The starting design is a 94-residue helical minibinder modelled against a DUF4265 domain-containing protein from Betaproteobacteria.

Target sequence: MQNRTPISIADLEVALEWSSSGQPYESQAFIDRTTGELHLQSMHGELGELLPPDLEDSSQYIAMPHKNDLDLGRQLVFDFADSESPHMADEVRRIFREKGAYGRFKVLLERTGELQKWYEFENAATQKALLQWAEDNGFQVEGGNAN

Starting binder: SIAEKFLEGLESILGDEGSELFIRLLYVHLEKLVRSIEEEDDEDDEDELDEIIDQLERVAYRMKQHLKKNNGDDDAEEFESFLKDALKEIKSLR

On binder helix 2, Leu21, Phe22, Leu25 and Val28 cover a largely nonpolar target patch that includes Val14, Trp18 and Leu47. On helix 3, Arg58 and Arg62 form salt bridges with target Glu17, Glu57 pairs with target Lys106, and Tyr61 lies against target Tyr119 and Asn123.

All structures and outcomes here are a model's predictions, plausible but untested by experiment. Each candidate is compared with the parent, the best design so far. Changes always refer to binder residues.

## Candidate 1

What does K69Y do on helix 3? The predicted effect is negative. Lys69 only grazes target Gly143, and with tyrosine the model finds no reliable binding pose. So faint a contact does not explain the result.

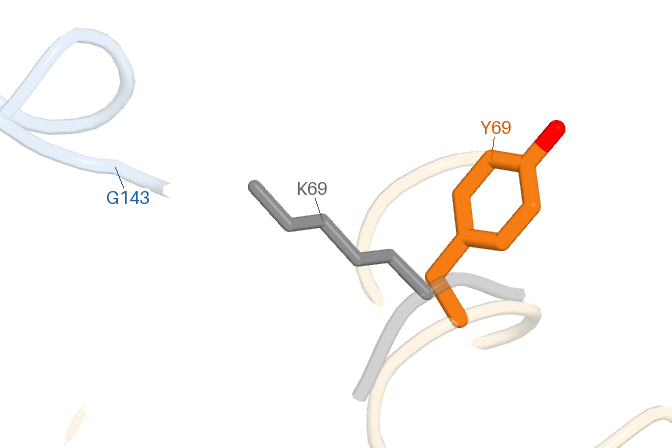
K69Y near target Gly143, with the old side chain gray, the new one orange and target residues blue. Each close-up shows one of several predicted models, with close polar atoms joined by dashes; the discussion ignores those that don't recur across predictions.

## Candidate 2

How does I53K+R58E fare on the same helix? It scores below the parent. Ile53 has no steady target contact, while Arg58 pairs with target Glu17 and rests against Glu122. The candidate has no dependable pose. Placing an acid among those acids may be responsible, but the two changes cannot be separated here.

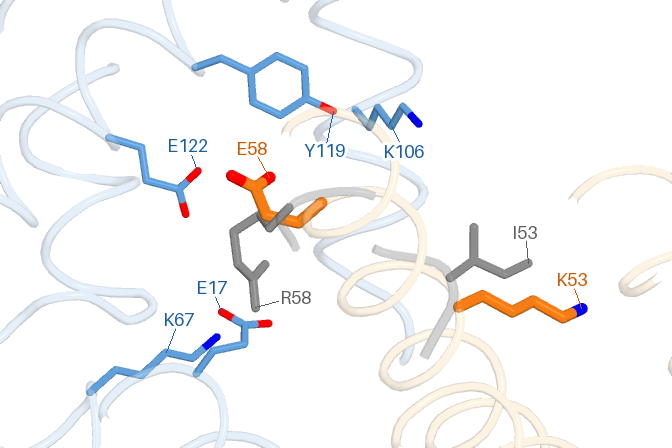
I53K+R58E with target Glu17, Lys67, Lys106, Tyr119 and Glu122.

## Candidate 3

What follows from Q55L, also on helix 3? The calculation disfavors it. Gln55 just brushes target Ser21, and leucine leaves the pose uncertain. Perhaps this polar spot suits an amide that can hydrogen-bond.

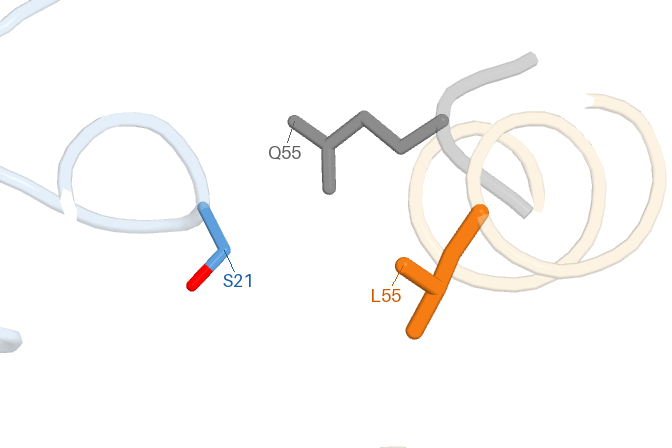
Q55L laid onto the parent's pose, beside target Ser21.

## Candidate 4

Does the charge reversal E11K on helix 1 matter? It scores about level with the parent, which is retained. Neither side chain makes steady contact with the target, probably explaining the indifference.

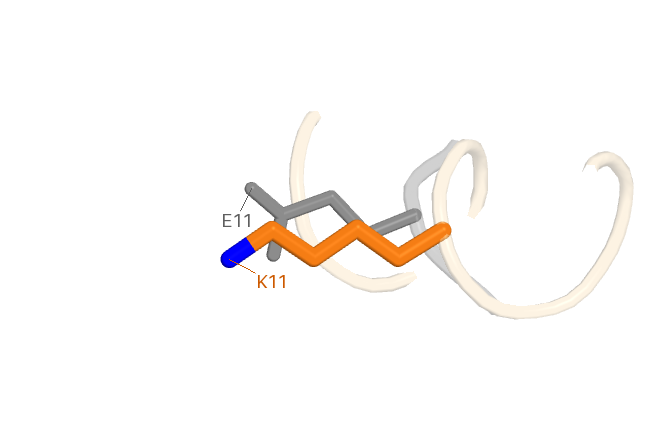
E11K, with no target residue close enough to draw.

## Candidate 5

What happens with Y61L on helix 3? It underperforms in silico. Tyr61 lies against target Tyr119 and Asn123, whereas the leucine version cannot be placed with confidence. Leucine keeps hydrophobic character but lacks the broad ring and hydroxyl that may suit these neighbors.

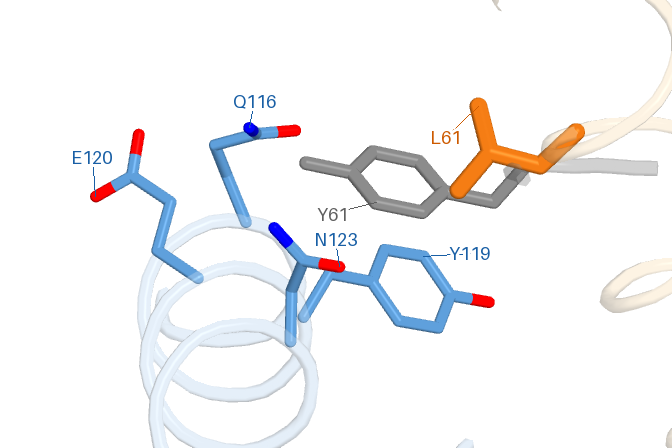
Y61L with target Gln116, Tyr119, Glu120 and Asn123.

## Candidate 6

How does the helix 3 pair D54K+K69A compare? It is computed to be unfavorable. Asp54 rests on target Tyr102 and Lys69 skims Gly143, but no reliable pose emerges once both are replaced. Lysine at 54 might repel nearby target Lys106, though either change could be at fault.

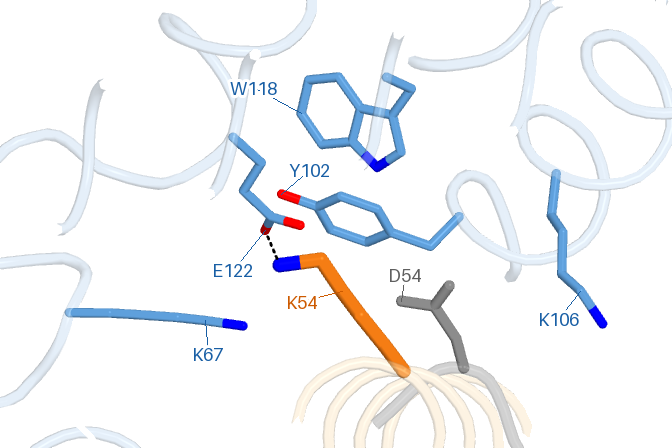
D54K with target Lys67, Tyr102, Lys106, Trp118 and Glu122.

## Candidate 7

What about a small polar residue, with Y61S? It scores below the parent, and its pose is uncertain. Serine offers a hydroxyl but is probably too short to replace the ring's contact with target Tyr119 and Asn123.

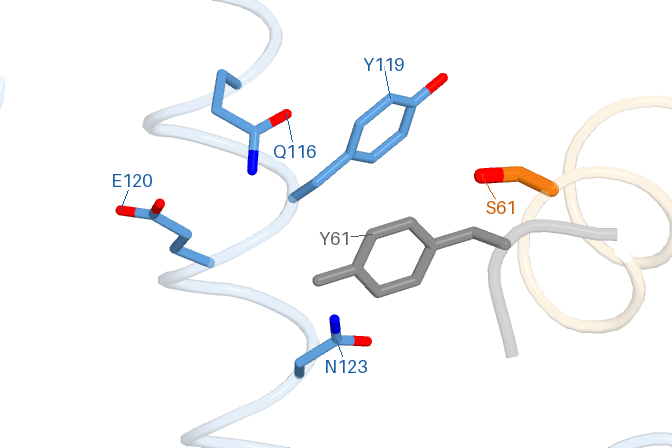
Y61S with target Gln116, Tyr119, Glu120 and Asn123.

## Candidate 8

What does E48Y+R62L do on helix 3? The predicted effect is positive, and this becomes the parent. Position 48 has no steady target contact before or after. Arg62's salt bridge with target Glu17 gives way to Leu62 packing against Glu13.

Elsewhere, binder Glu46 settles against target Lys99 and Gly100, and binder Asp47 hydrogen-bonds to the Gly100 backbone. Binder Leu21 loses touch with target Leu38, while Arg58 no longer sits near the like charge of target Lys67. A better overall seating may explain the gain, but neither change can be credited alone.

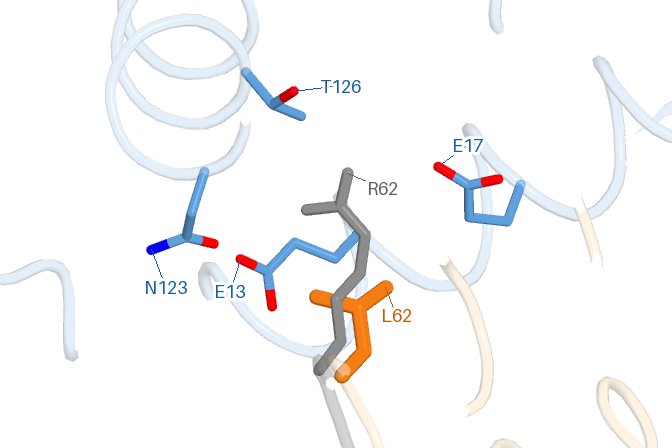
R62L with target Glu13, Glu17, Asn123 and Thr126.

## Candidate 9

How does K32I on helix 2 perform? It underperforms the new parent in silico. Lys32 hydrogen-bonds to the backbone of target Ser21, while isoleucine merely packs against Gly22. Binder Tyr48 gains contact with target Gln23, and binder Glu46 loses Gly100. The missing hydrogen bond is a likely cost, since isoleucine's side chain has no donor.

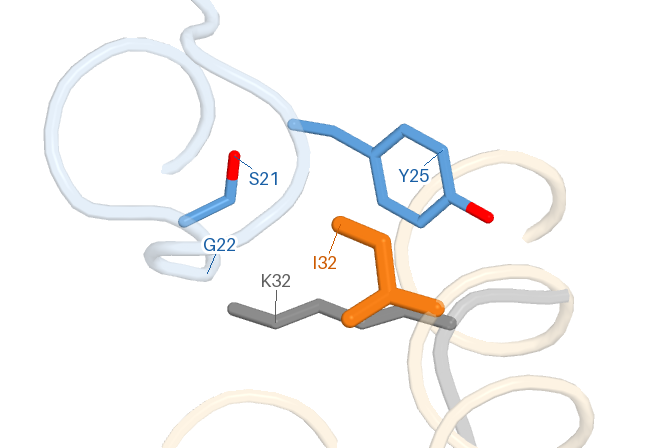
K32I with target Ser21, Gly22 and Tyr25.

## Candidate 10

Where does Y61I land? It scores far below the parent. Tyrosine's contact with target Tyr119 and Asn123 gives way to an uncertain pose. Like leucine and serine, isoleucine lacks a ring, and its branching near the backbone may also suit the helix poorly.

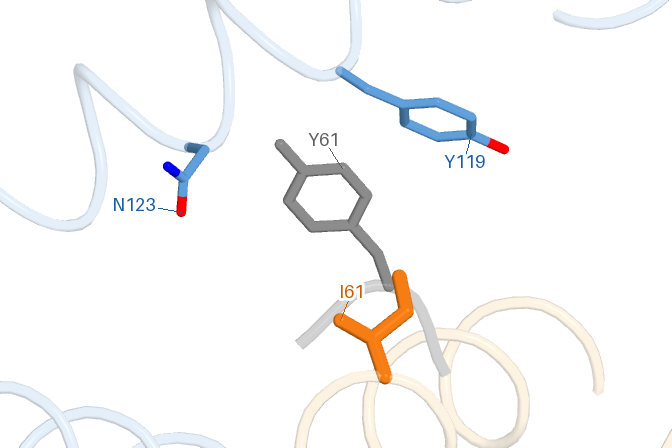
Y61I with target Tyr119 and Asn123.

## Candidate 11

What is the effect of R58L? The calculation strongly disfavors it. Arg58 packs against target Glu17 and Thr126 and forms a salt bridge with Glu17. With leucine no convincing pose remains, suggesting that nonpolar bulk cannot replace the charge pairing.

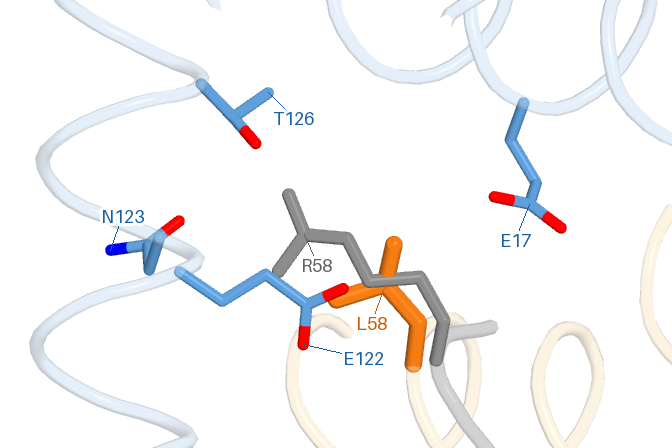
R58L with target Glu17, Glu122, Asn123 and Thr126.

## Candidate 12

How does D54H fare? It is computed to be favorable and is carried forward. In the parent, Asp54 touches target Tyr102 and pairs with Lys106, but also sits near the like-charged Glu122. Histidine keeps the Tyr102 contact and sheds both charge interactions. A mostly neutral ring may suit a site flanked by opposite charges better than either aspartate or lysine.

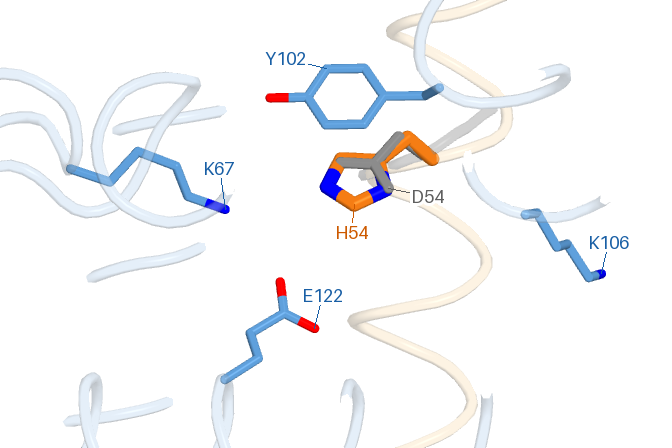
D54H with target Lys67, Tyr102, Lys106 and Glu122.

## Candidate 13

What does R58E do on its own? The predicted effect is negative. Arginine's salt bridge with target Glu17 disappears, and glutamate instead pairs with Lys106 while lying near the acidic Glu122. Binder His54 gains a hydrogen bond to target Lys106, and Tyr61 regains contact with target Tyr119. These apparently fail to compensate, consistent with a preference for positive charge at 58.

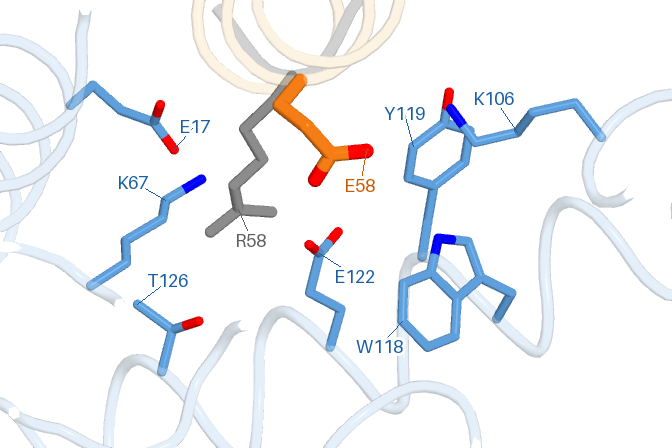
R58E with target Glu17, Lys67, Lys106, Trp118, Tyr119, Glu122 and Thr126.

## Candidate 14

What comes of L25M+Y61P, spanning helices 2 and 3? It scores far below the parent. Leu25 sits against target Val14, Glu17 and Trp18, and Tyr61 against Asn123, but the candidate has no reliable pose. Proline removes the aromatic ring and tends to break helices, making it the likelier cause, although methionine is not tested alone.

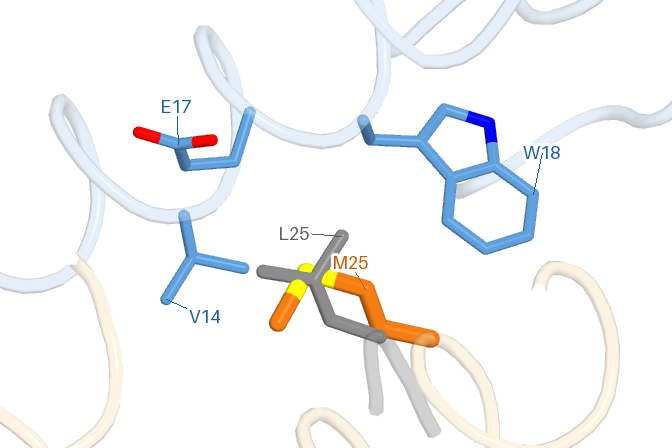
L25M with target Val14, Glu17 and Trp18.

## Candidate 15

What does V28L do on helix 2? It outperforms the parent in silico and is kept. Val28 touches only target Trp18 in the parent, while leucine also reaches Ser21 and Leu47. Binder His29 and Lys32 gain hydrogen bonds to target Ser21, and Lys32 packs against it. The longer side chain seems to fill this patch more fully.

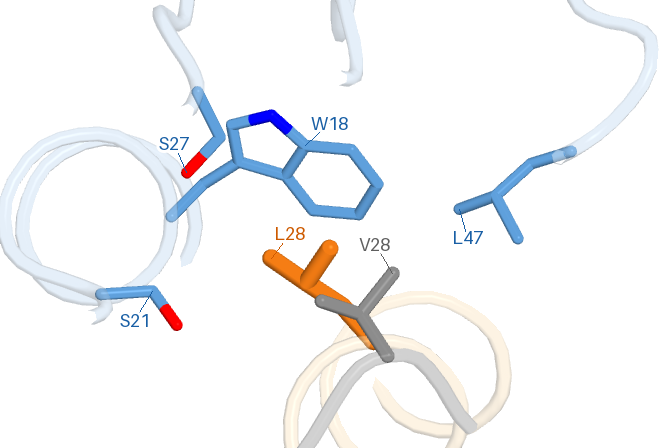
V28L with target Trp18, Ser21, Ser27 and Leu47.

## What the predictions favor

The best design carries V28L+E48Y+D54H+R62L. It scores far above the start, with a confidently modelled interface.

Final binder: SIAEKFLEGLESILGDEGSELFIRLLYLHLEKLVRSIEEEDDEDDEDYLDEIIHQLERVAYLMKQHLKKNNGDDDAEEFESFLKDALKEIKSLR

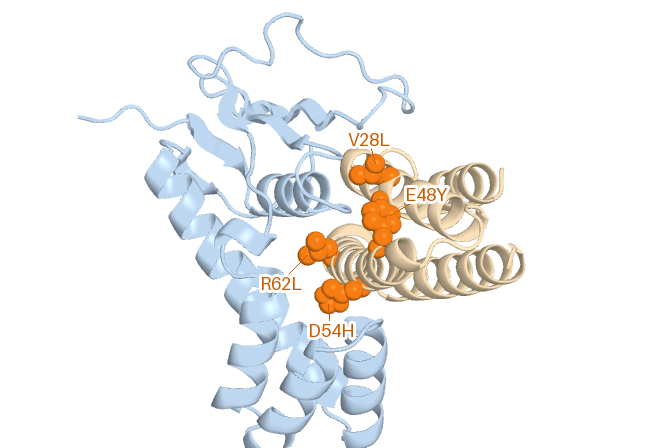
The final complex, with the target pale blue, the binder pale orange and side chains that differ from the start as orange spheres.

On binder helix 2, the predictions favor nonpolar side chains over target Val14, Trp18 and Leu47: Leu21, Phe22 and Leu25 as in the start, and leucine over valine at 28. Position 32 appears to need a hydrogen-bond donor such as lysine for the target's Ser21 loop.

On helix 3, they favor glutamine at 55 beside that loop, histidine at 54 against target Tyr102, arginine at 58 paired with target Glu17, and tyrosine at 61 against target Tyr119 and Asn123. Tyr48 and Leu62 are supported only as a pair. In the final model, Tyr48 meets target Gly22, Gln23 and Glu26, and Leu62 meets Glu13 and Glu17. Binder Asp47 and Asp50, never varied, hydrogen-bond to the target backbone from Gly100 to Gly103.

The calculations advise against an acid or leucine at 58, against losing the aromatic ring at 61, and against swapping the polar side chains at 32 and 55 for aliphatic ones.